Client: The target is an exo-alpha-sialidase from Corallococcus sp. CA049B, possibly just one domain of it, and I have a 68-residue minibinder against it.

Target sequence: MALGLGQYILDCYALNVASERETWFYSYSDFPLVRMRPGQPSTVWSSPVHGARAIAVNDTHVLFGGNYDDKPLLQLYRLDYRGHQRLGPVARVVLTDETGRAWQPSWLKGRGPWLHGAEGTRHFRVHLEELLARAGAT

Starting binder: NISIDDFYKLGIMSLALDILEMGDKKSKKEAAKILDKYVFSGKKYTEKEYKKALKILRKLLKKNGLWN

This is the structural model for those sequences.
């Protein structure tokens, strides 16, 4: 991505400030998932997910949170570092409260492996590794 | 490759915008000042200065229940 700062902001669906030296970027234009580290080449994956509102990340997986068509949907993918970097599907999860009602988050943001959300005054957070463990159990 | 300045400005923008949307009134004012100084001024800063700004923003997010 050789665009200036303003274009990063305008093209961005989601940013994830994972640490002081690592930020992830998910773009509306062609839907790339990008890992940026200062002074190093960025790593880019082609994403099959369109319209997600947030991302949570670690070194092996990405969790796409929300969708403009399905706000409670969470989609877990494996990062493939080989060849033409692609994402491998792992799980799709609908986020529900304790009564089984699907959350309708008005705000959703990823920070490292955590996905933070809010629906009105109710706040929640989800760790992607917890979802990964649940997917492996089923 | 993203420049070092653009990398940090992007991170600062991301955290500040969350505070501007979800933070209390005082936190929003502080985030706006950081945003003006480190992003909209067009000035370049040292890596240490950018990291200081990011630390302040993380504290504001934590105070508002938006960071873990």
């Amino acid at each position: 991505m050789a665009l200036g700062l303003g274009q990063y902001i305008l093209d961005c669906y989601a940013l994830n400030v994972a640490s002081e030296r690592e930020t992830w970027f998910y773009s509306y234009s062609d839907f790339p998932l990008v890992r940026m580290r200062p002074g190093q080449p960025s790593t880019v994956w082609s994403s099959p997910v369109h319209g997600a509102r947030a991302i949570a990340v670690n070194d092996t997986h990405v969790l796409f949170g929300g969708n403009y068509d399905d706000k409670p949907l969470l989609q877990l993918y494996r990062l493939d570092y080989r060849g033409h970097q692609r994402l491998g599907p792992v799980a799709r999860v609908v986020l529900t409260d304790e009564t089984g009602r699907a959350w309708q988050p008005s705000w959703l943001k990823g920070r490292g492996p955590w996905l933070h959300g809010a629906e009105g005054t109710r706040h929640f957070r989800v760790h992607l590794e917890e979802l990964l463990a649940r997917a492996g159990a089923t | 490759n993203i420049s070092i300045d653009d990398f940090y400005k992007l991170g600062i923008m991301s955290l500040a915008l969350d505070i501007l949307e979800m933070g209390d009134k005082k936190s929003k004012k502080e985030a706006a000042k950081i945003l003006d100084k480190y992003v909209f001024s067009g000035k370049k800063y040292t890596e240490k200065e950018y990291k200081k700004a990011l630390k302040i923003l993380r504290k504001l997010l934590k105070k508002n229940g938006l960071w873990n």

What is the site like?

Consultant: It spans the target's helical L5, I9 and L10, a loop carrying E20 and R21, and strands bearing V17, M36, W107, K109 and R111. Every structure and binding effect here, however believable, is computed rather than measured.

Client: Should I prioritize K51I in the binder's third helix?

Consultant: Yes, predicted binding rises sharply. Lysine lies against target E20 but close to the like-charged R21. Isoleucine packs against both, probably relieving repulsion while adding nonpolar contact. This becomes the working design.

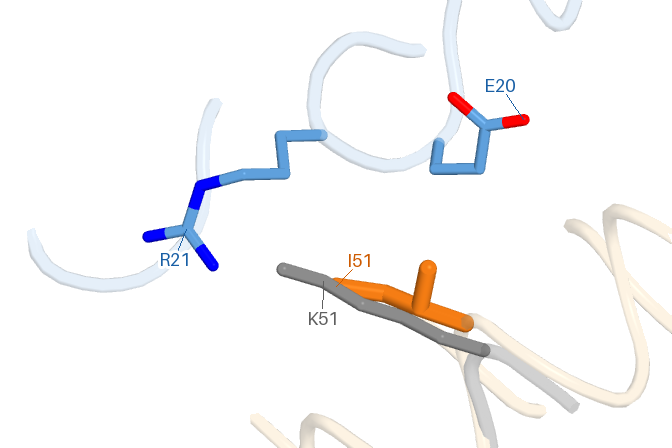
K51I beside target E20 and R21, with the old side chain gray, the new one orange and target residues blue. Throughout, dashed lines are the polar contacts of just the one model drawn; a bond that most other predictions lack is treated as absent in the text.

Client: Does binding survive M22I in the first helix plus N68L at the tail?

Consultant: No, it is predicted to weaken. Binder position 22 still touches target W107. Leucine 68 lies against target W114, H116 and R125, but asparagine's backbone hydrogen bonds to the last two disappear. That may be the cost, though neither substitution is isolated.

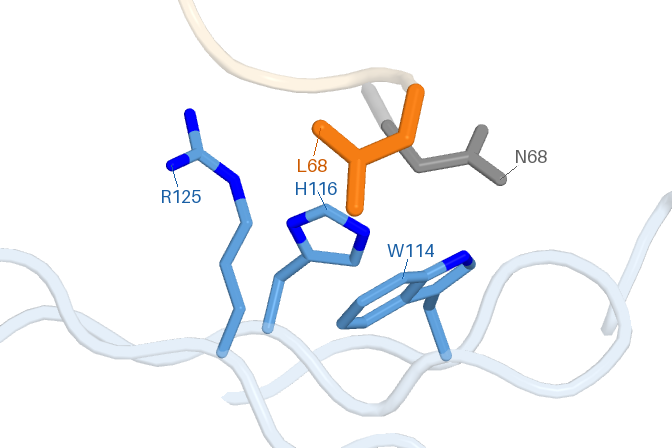
N68L with target W114, H116 and R125.

Client: Does the candidate with D6E and L61M, in the first and third helices, bind more tightly or more loosely?

Consultant: More loosely, by prediction. Binder position 6 trades contact with target M1 for a graze of L5, while methionine meets target R111 as leucine does. Binder D18 also loses target W107, but these small shifts offer no clear explanation.

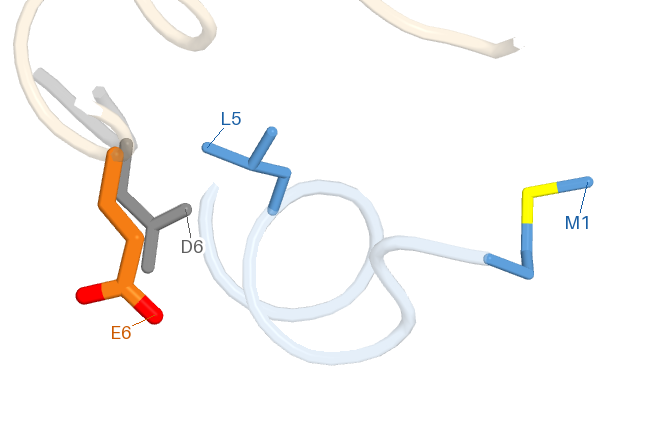
D6E with target M1 and L5.

Client: Is L15Q in the first helix, with L61F, worth prioritizing?

Consultant: No, modelled binding falls steeply. The two positions still meet target V17 and R111 respectively, but binder D18 and L66 lose target W107, and the tail loses a hydrogen bond. Polar glutamine may suit the nonpolar valine poorly, or phenylalanine's bulk may disturb its neighbours.

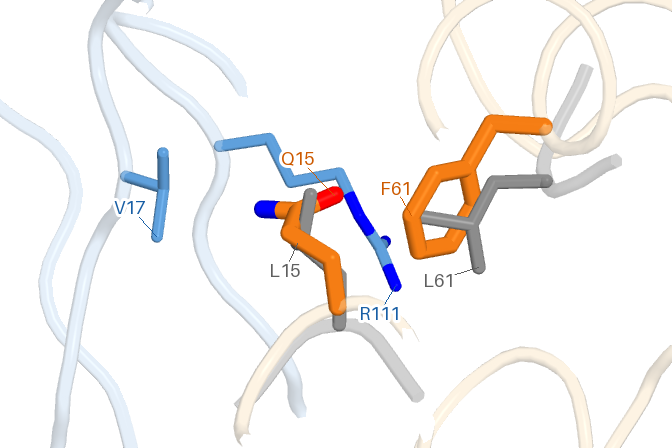
L15Q and L61F with target V17 and R111.

Client: Does binding stay intact with I4D and D18F in the first helix?

Consultant: Yes, and it is predicted to improve. Binder position 4 only brushes target P38 and G39 either way. Phenylalanine 18 gives up aspartate's salt bridges to target K109 and R111, but packs against both, plus W107 and H116. An aromatic ring can suit the long stems and positive ends of basic side chains, so it is the likelier contributor. Both substitutions join the working design.

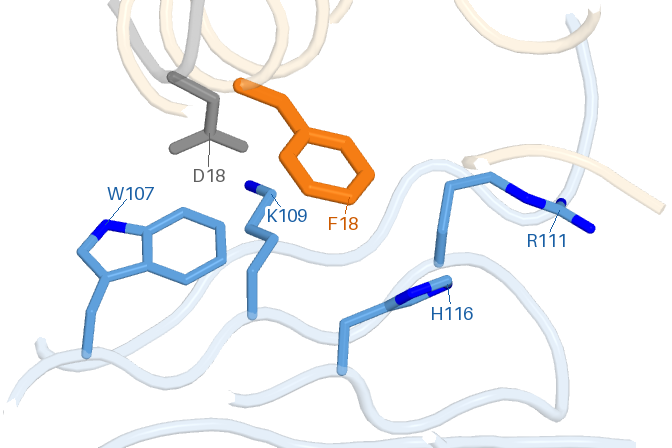
D18F among target W107, K109, R111 and H116.

Client: Is binding tighter or looser with S14N and F18D, in that same helix?

Consultant: Looser, in the model. Asparagine 14 loses serine's hydrogen bond to target K109 while adding contact with V17. Aspartate 18 recovers both salt bridges but gives up target W107 and H116. This again suggests that the ring is worth more than the charge, although S14N could share the blame.

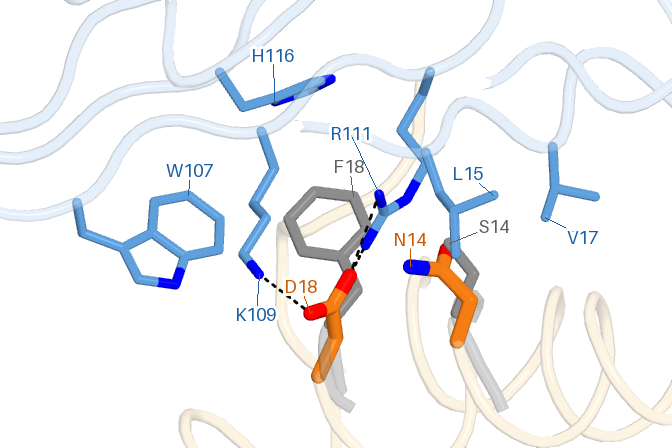
F18D and S14N with target L15, V17, W107, K109, R111 and H116.

Client: Should I favor L15Y together with W67F in the tail?

Consultant: No, expected binding drops greatly. In the working design, binder L15 touches target V17 and R111, and binder W67 rests on R111 too. The candidate has no reliable modelled placement, so I cannot trace the loss to either substitution.

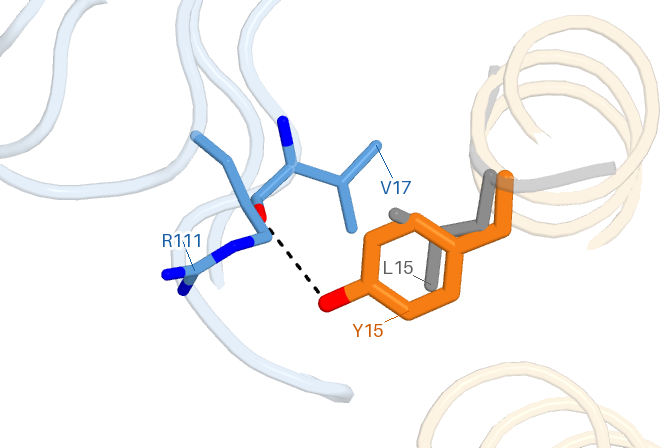
L15Y with target V17 and R111.

Client: Does binding hold up under M13K and L15W in the first helix?

Consultant: Yes, and the prediction improves. Binder position 13 shifts from target I9 to target L10. Tryptophan 15 keeps leucine's contacts with target V17 and R111, reaches S19 and E20, and hydrogen bonds to the V17 backbone. A broad ring with a hydrogen bond donor plausibly suits this strand, though lysine may contribute. The working design takes both.

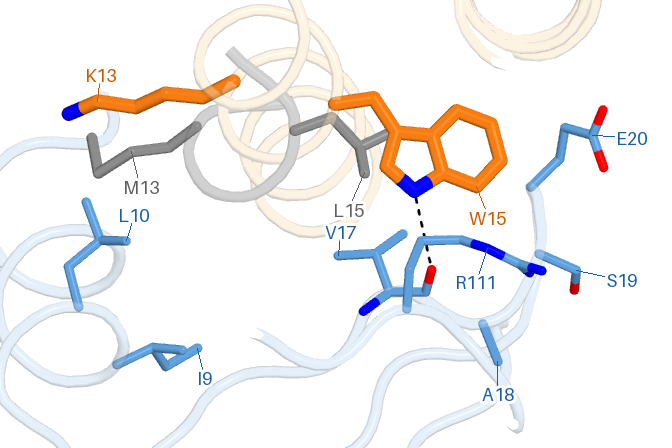
L15W and M13K with target I9, L10, V17, A18, S19, E20 and R111.

Client: Do L10I in the first helix and E47M in the third tighten or loosen binding?

Consultant: They loosen it, as computed. Binder position 10 keeps target I9 and L15 but loses target L10. Methionine 47 hardly reaches target R21, with which glutamate forms a salt bridge. Either the poorer packing or the missing charge could matter.

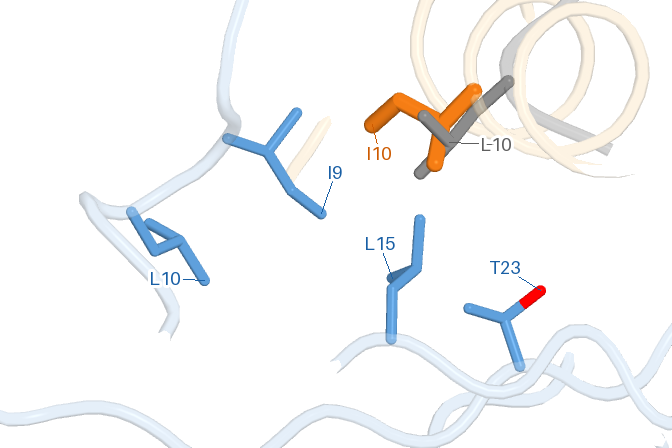
L10I with target I9, L10, L15 and T23.

Client: Does F7P in the first helix, with F40L in the second, deserve priority?

Consultant: No, predicted binding falls a long way. Binder F7 nestles among target R21, E22, T23, M36 and P38, whereas proline keeps no stable contact and tends to disrupt helices. Position 40 has no lasting target contact either way, so F7P is the likelier cause, though F40L might affect the fold.

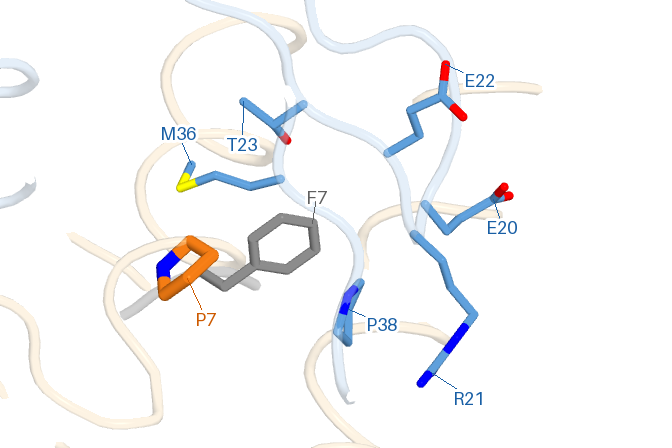
F7P with target E20, R21, E22, T23, M36 and P38.

Client: Does binding survive F7W alone?

Consultant: No, it is predicted to weaken greatly. Tryptophan keeps most of phenylalanine's partners and hydrogen bonds to the target's E20 backbone, but loses E22. Binder L10, I51 and W67 also lose contacts. I infer that the larger ring fits poorly and shifts the surrounding interface.

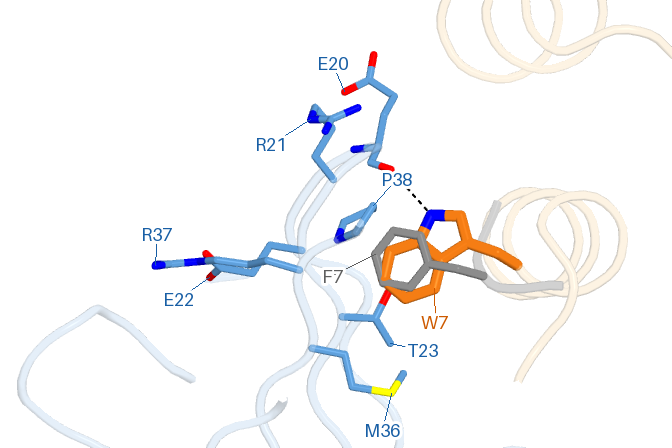
F7W with target E20, R21, E22, T23, M36, R37 and P38.

Client: Is E47R alone tighter or looser than the working design?

Consultant: Much looser, by prediction. The salt bridge to target R21 disappears, arginine finds no consistent partner, and the binder's tail loses backbone hydrogen bonds. Facing one positive charge with another is probably unfavorable, which fits the earlier gain from removing binder K51.

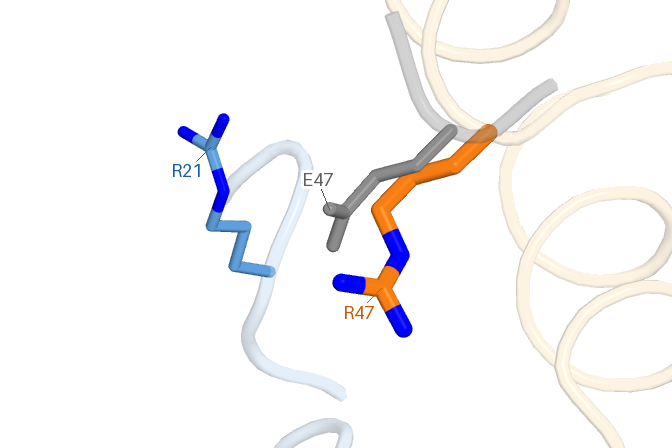
E47R with target R21.

Client: Should I prioritize E47I with L54W, both in the third helix?

Consultant: No, computed binding declines sharply. Isoleucine cannot replace glutamate's salt bridge to target R21, and tryptophan may crowd the spot where binder L54 meets target E20. Both ideas are tentative, since the model cannot place this candidate with confidence.

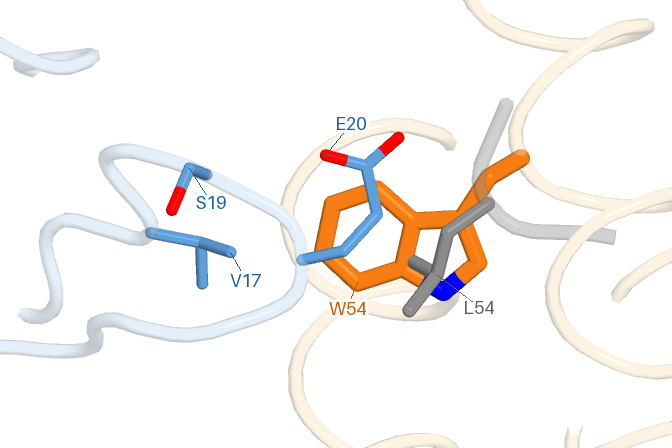
L54W with target V17, S19 and E20.

Client: Does binding withstand I2F in the binder's opening loop?

Consultant: No, the predicted loss is large. Isoleucine rests against target I9, and phenylalanine leaves no dependable binding arrangement. A compact side chain may fit better there, but no new contacts are available to support that.

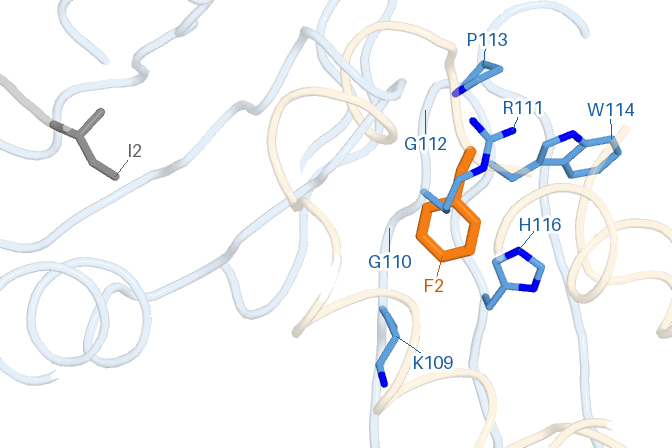
I2F laid onto the earlier design's pose, with target K109, G110, R111, G112, P113, W114 and H116.

Client: With E21P in the first helix and E47K, is binding tighter or looser?

Consultant: Far looser, in the prediction, and the placement is uncertain. Binder E21 only skims target W107, but proline could distort the helix carrying F18 and M22. Lysine 47 would also turn the attraction to target R21 into repulsion. Their effects cannot be separated.

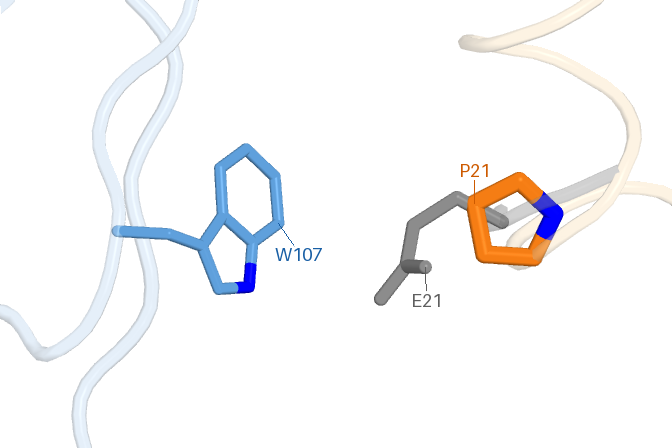
E21P laid onto the earlier design's pose, with target W107.

Client: Would you prioritize I51E with R58K in the third helix?

Consultant: No, predicted binding falls. Glutamate 51 gains a salt bridge to target R21 but loses isoleucine's packing against E20, while lysine 58 preserves arginine's salt bridge to E20. Nonpolar contact may serve position 51 better than either charge, although R58K could also cost something.

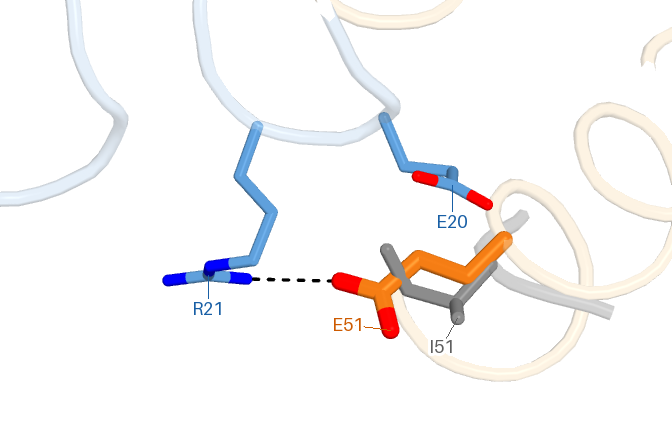
I51E with target E20 and R21.

Client: Which design is best overall?

Consultant: The one carrying I4D, M13K, L15W, D18F and K51I. It is predicted to bind far better than the start, with a confidently modelled interface.

Final sequence: NISDDDFYKLGIKSWALFILEMGDKKSKKEAAKILDKYVFSGKKYTEKEYIKALKILRKLLKKNGLWN

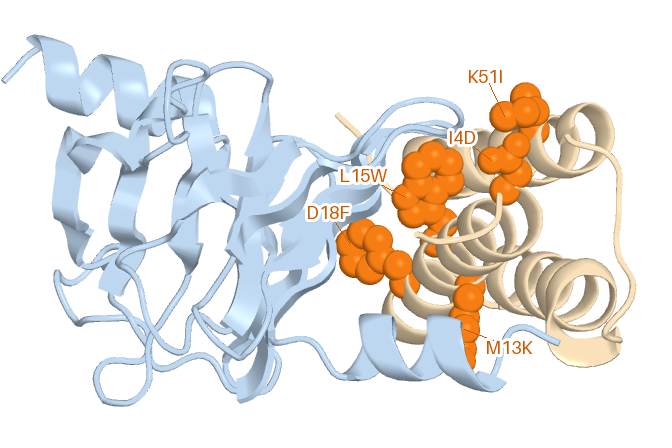
The final complex, with the target pale blue, the binder pale orange and side chains that differ from the start as orange spheres.

Client: What does this target want from a binder?

Consultant: The predictions favor a first helix with three aromatic anchors: F7 near target M36 and P38, W15 along target V17, and F18 against target K109, R111 and H116. Support for the last two comes from paired substitutions. Binder I2 and L10 cover target I9, and binder M22 meets target W107.

On the third helix, they favor nonpolar I51 and L54 against the target's E20 and R21 loop, flanked by complementary charges: binder E47 for R21 and binder R58 for E20. The tail adds backbone hydrogen bonds to target R111, W114 and R125.

They disfavor positive charge near target R21, larger side chains at binder positions 2 and 7 and, less certainly, proline in the first helix. An added salt bridge or hydrogen bond seems a poor bargain here when it costs good packing.